Biochemist: The target is the permuted papain-like amidase YaeF/Yiix C92 family enzyme from Eubacteriales, and the sequence may cover one domain of it. The binder is a 68-residue minibinder.
Target sequence: MPNVYLLLSRTDTLFARAMHGLTGNRYTHVSLALDRDLEQMYSFARRYEIAPLPAGFIRENLYDGVYGRSGTADSLVLELPVSQKAYDRIARRLEKMERRQLDYGYDVLGLALAWLGIAHQRRNKFVCSQFVAQTLQEAGALELPDHPSLVRPEDFAYLEPLRVVYQGPLAWAGRVGRRAMAA
Starting binder sequence: PIYTPEVQRRLAARFLRRFGRALDDYASGRASLDDVLAVMADHDRTVKRARRESTRQWYEEKRARARQ

Computed backbone of the complex, before any changes:
Amino acid sequence: MPNVYLLLSRTDTLFARAMHGLTGNRYTHVSLALDRDLEQMYSFARRYEIAPLPAGFIRENLYDGVYGRSGTADSLVLELPVSQKAYDRIARRLEKMERRQLDYGYDVLGLALAWLGIAHQRRNKFVCSQFVAQTLQEAGALELPDHPSLVRPEDFAYLEPLRVVYQGPLAWAGRVGRRAMAA
Amino acid sequence: PIYTPEVQRRLAARFLRRFGRALDDYASGRASLDDVLAVMADHDRTVKRARRESTRQWYEEKRARARQ
Repeated sequence: MPNVYLLLSRTDTLFARAMHGLTGNRYTHVSLALDRDLEQMYSFARRYEIAPLPAGFIRENLYDGVYGRSGTADSLVLELPVSQKAYDRIARRLEKMERRQLDYGYDVLGLALAWLGIAHQRRNKFVCSQFVAQTLQEAGALELPDHPSLVRPEDFAYLEPLRVVYQGPLAWAGRVGRRAMAA
Repeated sequence: PIYTPEVQRRLAARFLRRFGRALDDYASGRASLDDVLAVMADHDRTVKRARRESTRQWYEEKRARARQ
């Protein structure tokens, strides 16, 4: 039975600091990965590290961009066991979204609605947690107690059958950090 | 299900009323910016609490059906 992985993080950006200060949430961002080394990892976030916009669907790199500047940030890696069929559905959807990444945008209004606690659905617009939750739900990989647009990054840690497989500095969450710890 | 659209609207309306009053008090010098931020933080806590309770009940019902 294969696994997919979720990386929960609080990157050291002005936005992430504001969200942490306002909500007290430990994690403000979530990414979906197809491998434990976090080499095939995707989310909705800023496309360029120097500016908050444009933002949309991106393939993330732990050692580059916003993540590269945030290596000491607290992070959590969750493991989700999935059927091979669900894994393949997720992989195909991510591949399609990456090919058409300019068709997708960050749901700025959705941040406000989610904070208010109101469910919503906008065409081709996502916040990071909605993207992950909806992708997993549509693949049949995860049952959700709420509409995907209401899910916050921290909520994933409380959803069955997700389990924690790493907690600590972001720099050690992926391939390079795991090799150093194993040695 | 306890986190229905009706509950969502009710909590949002409560927040908007309290936020509006807090902004008026701030603009008139009767309250600080911290008072406005406290209203926002309270709403966040209220929504979190309601959603957690709804999720707990959802899992209890799911487990109960699985035992039948």

Structural biologist: Every structure and every binding outcome discussed here is computed; none has been measured.

Biochemist: Start with Met40Ser, in the binder's second helix. Would that mutant bind the target better or worse than the baseline, which for now is the starting design?

Structural biologist: Far worse, by prediction. Met40 lies against the target's Leu22 and Trp115, both in helices. With Ser40 the model no longer places the side chain with any confidence. The likely reason is that a small, polar serine can't replace the greasy surface methionine offers to leucine and tryptophan. The starting design remains the baseline.

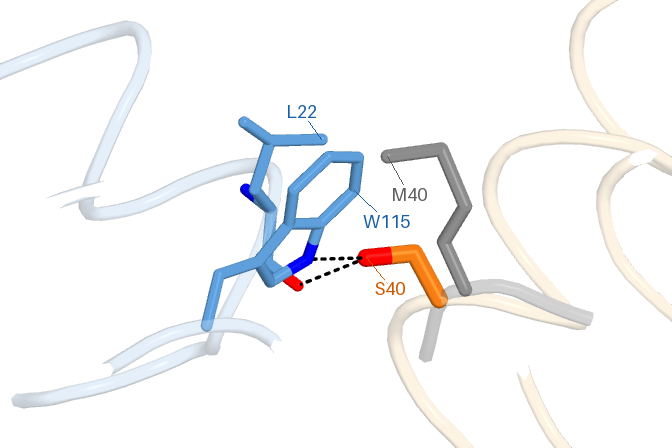
Met40Ser in close-up, with the old side chain in gray, the new one in orange and the target's Leu22 and Trp115 in blue. The close-ups each come from a single predicted structure, whose polar contacts are dashed; a bond that most other predictions lack is treated as absent in the text.

Biochemist: Further along the same helix, is Tyr59Phe a gain-of-affinity change?

Structural biologist: No, predicted affinity drops. Tyr59 rests on the target's loop residues Leu159 and Glu160, and its side chain also hydrogen-bonds to the backbone of Glu160. Phe59 keeps the ring against both residues but has no hydroxyl, so that hydrogen bond goes. Its loss probably accounts for the weaker result. The baseline doesn't change.

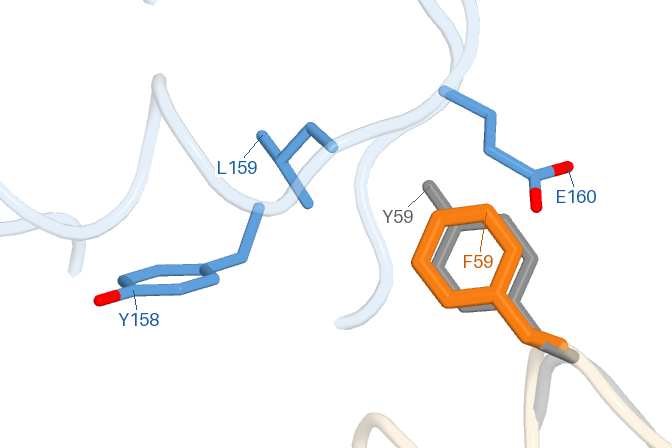
Tyr59Phe in close-up, with the target's Tyr158, Leu159 and Glu160.

Biochemist: One residue back, true or false: with Trp58Phe, the binder no longer binds the target as well as the baseline?

Structural biologist: False; it is predicted to bind better. Trp58 sits over the target loop at Glu143, Leu144 and Pro145, and Phe58 touches the same three residues. So a smaller aromatic ring seems to be enough here. Elsewhere in the model, the binder's Val47 now meets Gly117, Ser54 hydrogen-bonds to Asp146, and Arg51 is no longer crowded against the target's like-charged Arg152. Those shifts may contribute, though nothing separates their effects. Phe58 is carried forward into the new baseline.

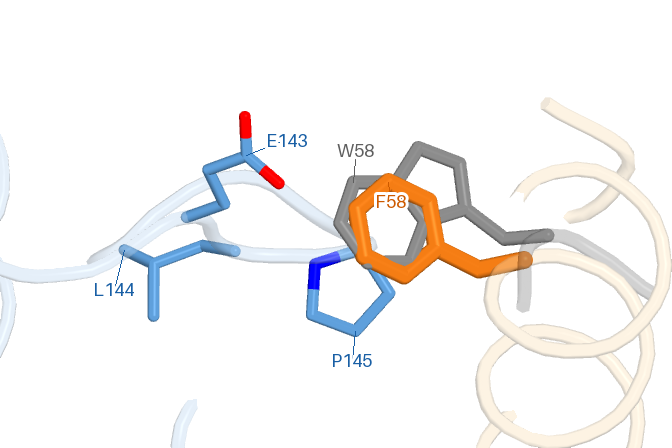
Trp58Phe in close-up, with the target's Glu143, Leu144 and Pro145.

Biochemist: Now the loop at the binder's N-terminus. Will Tyr3Arg let the binder engage the target more strongly?

Structural biologist: No, less strongly, according to the prediction. Tyr3 packs on Gly117 and Leu150 of the target and hydrogen-bonds to the backbone of Gly117. Arg3 leaves them for Pro145 and Asp146, where it forms a salt bridge with Asp146. That sounds like a good trade, but the model also loses the salt bridge between the binder's Asp44 and the target's Arg152, along with the hydrogen bond from Lys48 to the backbone of Thr23. The new charge pair probably doesn't repay what is given up. Tyr3 stays in the baseline.

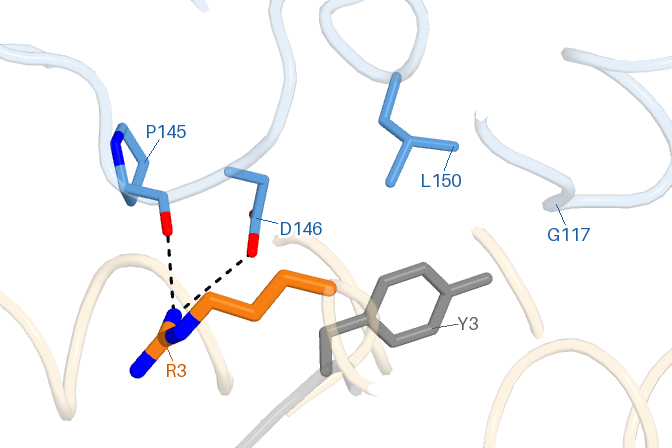
Tyr3Arg in close-up, with the target's Gly117, Pro145, Asp146 and Leu150.

Biochemist: Could Ala50Val, in helix 2, cost the binder some of its grip on the target?

Structural biologist: Yes, the predicted grip loosens. Neither Ala50 nor Val50 makes a steady contact with the target, so any effect has to be indirect. In this mutant Val47 loses Gly117, Ser54 loses its hydrogen bond to Asp146, and Arg51 again sits close to Arg152. Those losses fit the weaker result, but the contacts don't show how residue 50 would cause them. The baseline keeps Ala50.

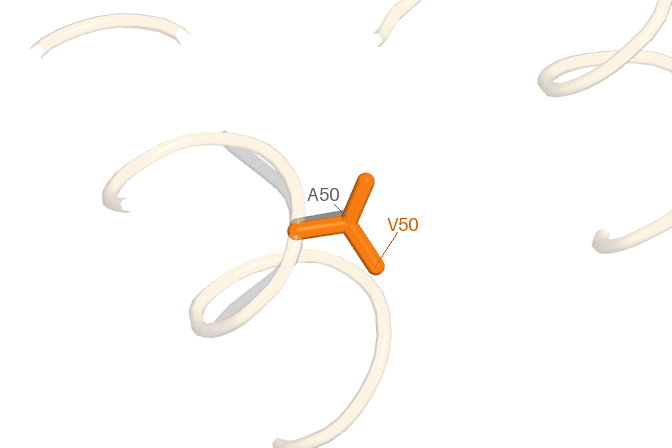
Ala50Val in close-up, with no target residue near enough to be drawn.

Biochemist: Take Ser54Asn, on the same helix. Would this mutant bind better or worse than the baseline?

Structural biologist: Better, by prediction. Ser54 hydrogen-bonds to the target's Asp146. Asn54 keeps that bond and adds one from its side chain to the backbone of Pro145. The longer amide side chain probably helps by serving two polar partners in this loop. Arg51 does come back near Arg152, evidently without cancelling the gain. The baseline now carries Phe58 and Asn54.

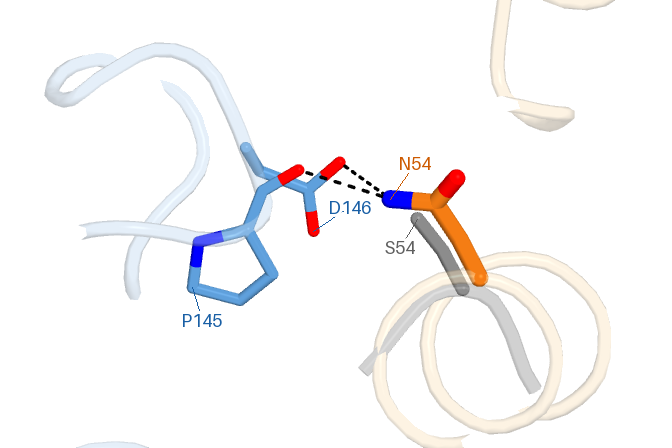
Ser54Asn in close-up, with the target's Pro145 and Asp146.

Biochemist: Over in the binder's first helix, is Ala12Leu a gain-of-affinity change?

Structural biologist: No, predicted affinity is about the same. Ala12 touches the target's Ile118, and Leu12 touches both Ile118 and Leu116. A larger hydrophobic side chain evidently fits, but the extra contact brings no visible benefit. Ala12 stays in the baseline.

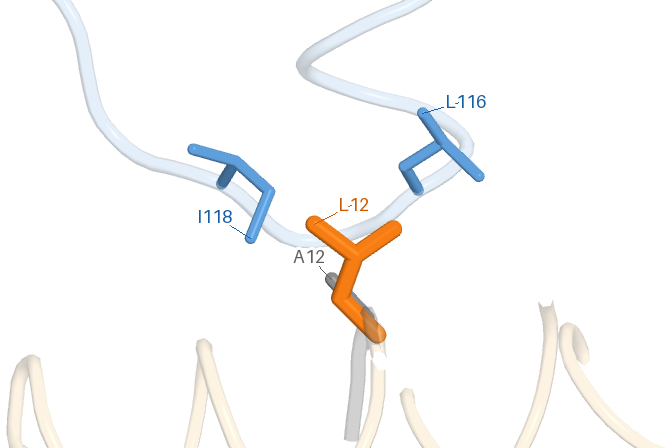
Ala12Leu in close-up, with the target's Leu116 and Ile118.

Biochemist: Back to Ala50Val, this time alongside Asn54. True or false: the binder no longer binds as well as the baseline?

Structural biologist: False; it is predicted to bind about as well. Residue 50 still has no steady target contact with either side chain, and this time no other contact shifts. The earlier penalty appeared with Ser54 in place, so it may depend on the background, but the contacts can't settle that. The baseline is unchanged.

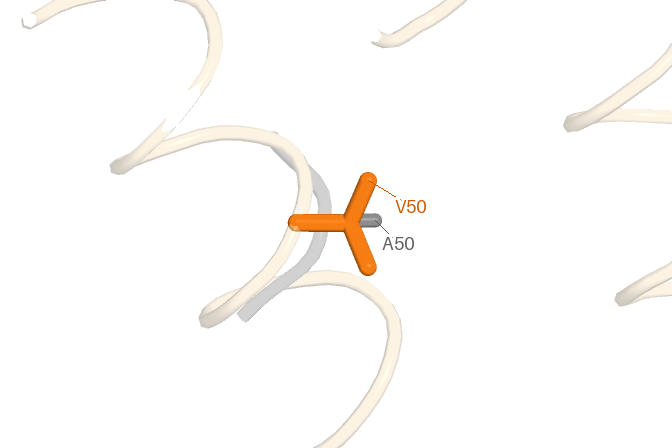
Ala50Val in close-up on the later baseline, again with no target residue near enough to be drawn.

Biochemist: Residue 40 again, now as Met40Val. Will it let the binder engage the target more strongly?

Structural biologist: No, about as strongly, in the prediction. Met40 covers Leu22 and Trp115; the shorter Val40 reaches only Trp115. Set beside the large loss with serine, this suggests that a hydrophobic side chain against Trp115 is what matters most here, and that the touch on Leu22 can be spared. Met40 remains in the baseline.

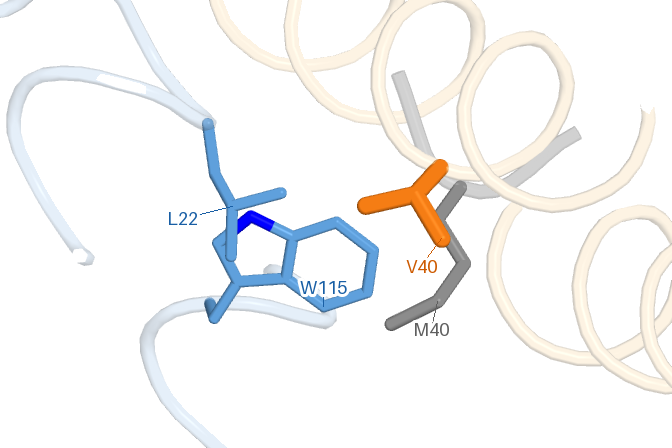
Met40Val in close-up, with the target's Leu22 and Trp115.

Biochemist: Could Arg51His, in the middle of helix 2, cost the binder some of its grip?

Structural biologist: Yes, and the predicted loss is large. Arg51 forms salt bridges with the target's Asp146 and Asp155, hydrogen-bonds to the backbone of Leu150 and packs on Leu150 as well. His51 keeps only the packing. Histidine is shorter and mostly uncharged at neutral pH, so it is a poor stand-in for an arginine between two acids. The baseline holds on to Arg51.

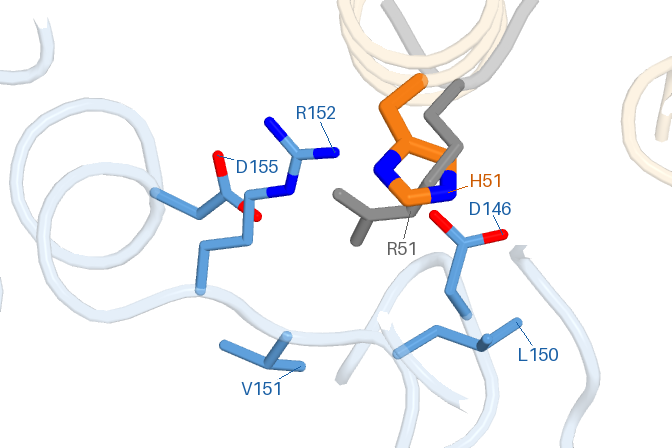
Arg51His in close-up, with the target's Asp146, Leu150, Val151, Arg152 and Asp155.

Biochemist: Next, Tyr59Arg. Would that mutant bind better or worse than the baseline?

Structural biologist: Far worse, by prediction. Tyr59 lies on Leu159 and Glu160 and hydrogen-bonds to the backbone of Glu160. Arg59 has only a weak brush with Tyr158 and Glu160, even though its charge is opposite to glutamate's. Two neighbors pick up contacts, Lys62 with the backbone of Glu160 and Arg65 with Glu143, but they don't make up the difference. Losing the aromatic ring and its hydrogen bond together is the probable cause. Tyr59 stays.

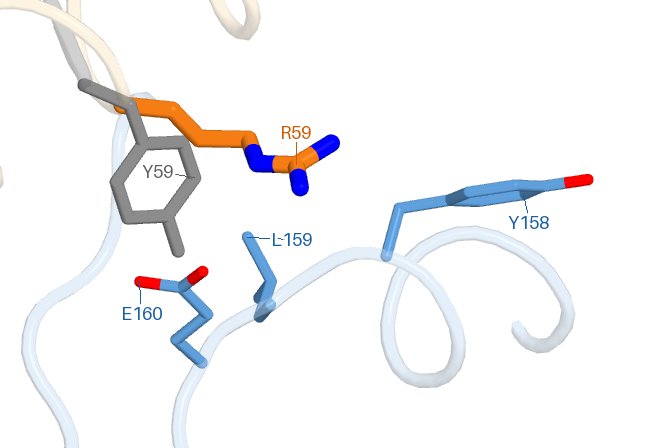
Tyr59Arg in close-up, with the target's Tyr158, Leu159 and Glu160.

Biochemist: Is Asp44Trp, also in helix 2, a gain-of-affinity change?

Structural biologist: No, predicted affinity falls a long way. Asp44 touches Thr23 and Trp115 and forms a salt bridge with Arg152. Trp44 touches more of the target: Met19, Thr23, Asn25, Trp115 and Arg152. But the salt bridge is gone, Phe15 loses Trp115, and Lys48 loses its hydrogen bond to the backbone of Thr23. The added surface probably can't offset the missing negative charge and the disturbed neighbors. The baseline keeps Asp44.

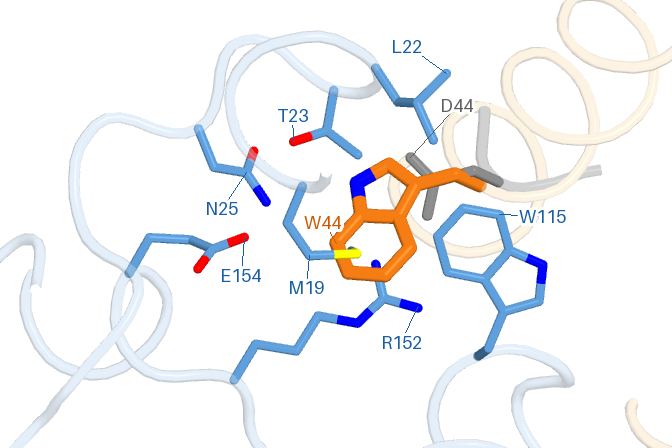
Asp44Trp in close-up, with the target's Met19, Leu22, Thr23, Asn25, Trp115, Arg152 and Glu154.

Biochemist: True or false: with Ala41Gly, the binder no longer binds as well as the baseline?

Structural biologist: False; the prediction has it binding about as well. Ala41 makes only a marginal contact with the target's Leu22, and Gly41 makes none. There was little at this position to lose. Glycine often loosens helices, but no such cost shows here. Ala41 stays.

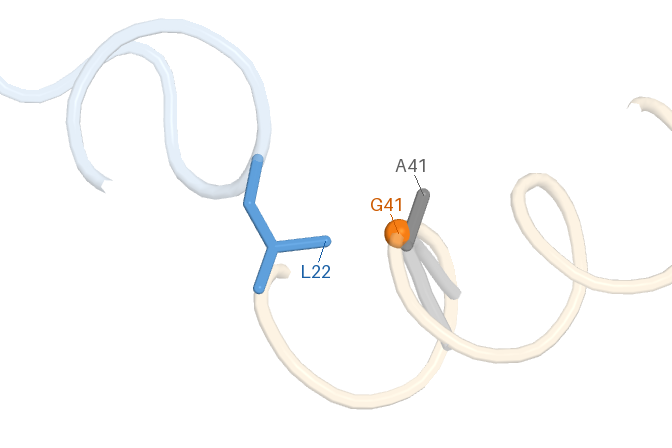
Ala41Gly in close-up, with the target's Leu22.

Biochemist: And Arg51Leu: will it let the binder engage the target more strongly?

Structural biologist: No, less strongly, by prediction. Like His51, Leu51 still packs on Leu150 but has neither the salt bridges to Asp146 and Asp155 nor the hydrogen bond to the backbone of Leu150. Packing alone seems not to be enough at this position. The drop is smaller than with histidine, and the contacts don't clearly say why. Arg51 remains in the baseline.

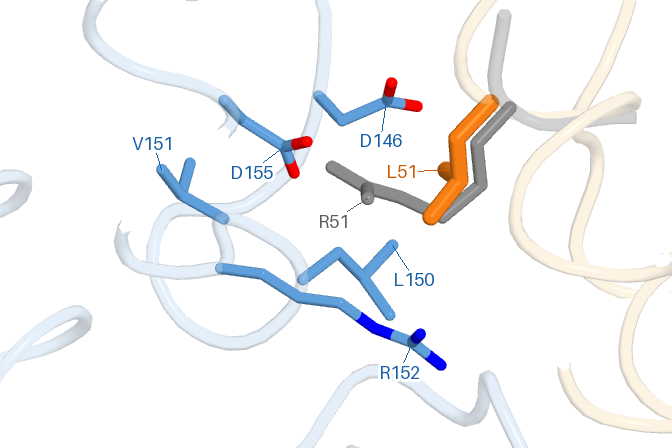
Arg51Leu in close-up, with the target's Asp146, Leu150, Val151, Arg152 and Asp155.

Biochemist: Could Gln8Met, near the start of helix 1, cost the binder some of its grip?

Structural biologist: Yes, the predicted grip loosens. Gln8 packs on Ile118 and hydrogen-bonds to the backbone of Ala119. Met8 can't make that bond with its side chain and only grazes Leu116 and Gly117. The binder's Tyr3 also comes away from Gly117 and Leu150. Ala12 and Leu16 gain contact with Leu116, which doesn't rescue the mutant. The lost polar contact is a likely part of the cause. Gln8 stays.

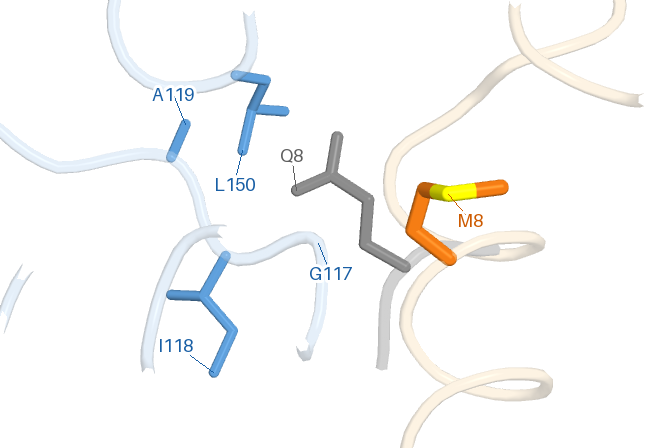
Gln8Met in close-up, with the target's Gly117, Ile118, Ala119 and Leu150.

Biochemist: Asp24Arg is at the far end of helix 1. Would this mutant bind better or worse than the baseline?

Structural biologist: Better, by prediction, but the contacts don't explain it. Neither Asp24 nor Arg24 makes a steady contact with the target, and no other contact changes. The change turns a negative charge into a positive one, but how that would help is open. Arg24 joins Phe58 and Asn54 in the baseline.

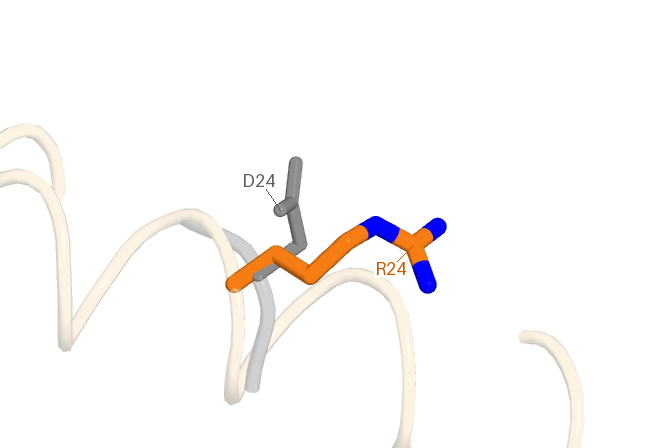
Asp24Arg in close-up, with no target residue near enough to be drawn.

Biochemist: Last, is Tyr59Val a gain-of-affinity change?

Structural biologist: No, predicted affinity goes down. In this baseline Tyr59 packs on Glu160 and hydrogen-bonds to its backbone. Val59 does neither and just grazes Tyr158. Lys62 and Arg65 gain the same contacts as they did with Arg59, again without making up for the loss. Valine has no ring and no hydroxyl, which probably explains the result. The baseline stands.

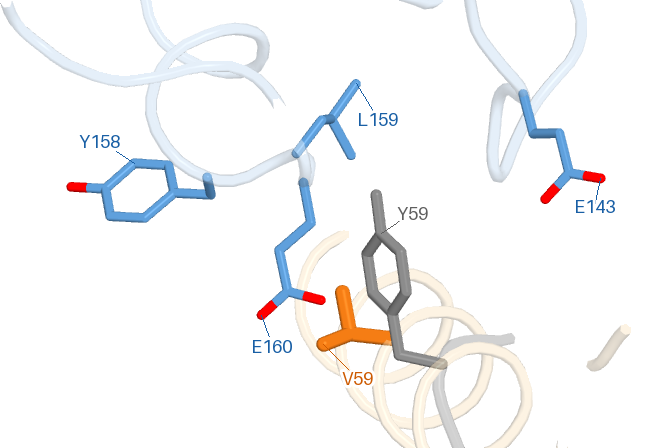
Tyr59Val in close-up, with the target's Glu143, Tyr158, Leu159 and Glu160.

Biochemist: So which design comes out on top?

Structural biologist: The one carrying Trp58Phe + Ser54Asn + Asp24Arg, predicted to bind far better than the starting design.
Final binder sequence: PIYTPEVQRRLAARFLRRFGRALRDYASGRASLDDVLAVMADHDRTVKRARRENTRQFYEEKRARARQ

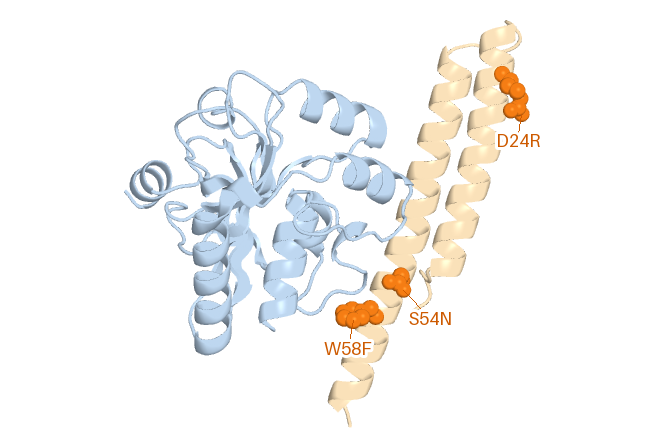
The whole final complex, with the target in pale blue, the binder in pale orange and the side chains that differ from the start as orange spheres.

Biochemist: What does this target want from a binder, then?

Structural biologist: The predictions favor a second helix that alternates greasy and charged contacts. Residue 40 needs a hydrophobic side chain against Trp115; methionine or valine will do, serine won't. Residue 44 should stay acidic for Arg152, since tryptophan fails there despite touching more. Residue 51 should be arginine, to pair with Asp146 and Asp155. Asparagine suits residue 54, by the polar groups of Pro145 and Asp146, and phenylalanine does better than tryptophan at 58. Residue 59 calls for tyrosine, ring and hydroxyl both: phenylalanine, valine and arginine all lose ground.

At the other end, Tyr3 and Gln8 look worth keeping for Gly117, Ile118 and Ala119, though other contacts moved when each was changed. Phe15, His43, Lys48, Lys62 and Arg63 also touch the target, but no change tests them. Residues 12 and 41 tolerate the changes tried, and 50 does so only in the later background. Arginine at 24 is favored for reasons the contacts don't reveal. Above all, avoid giving up a salt bridge or a well-placed hydrogen bond just to gain surface.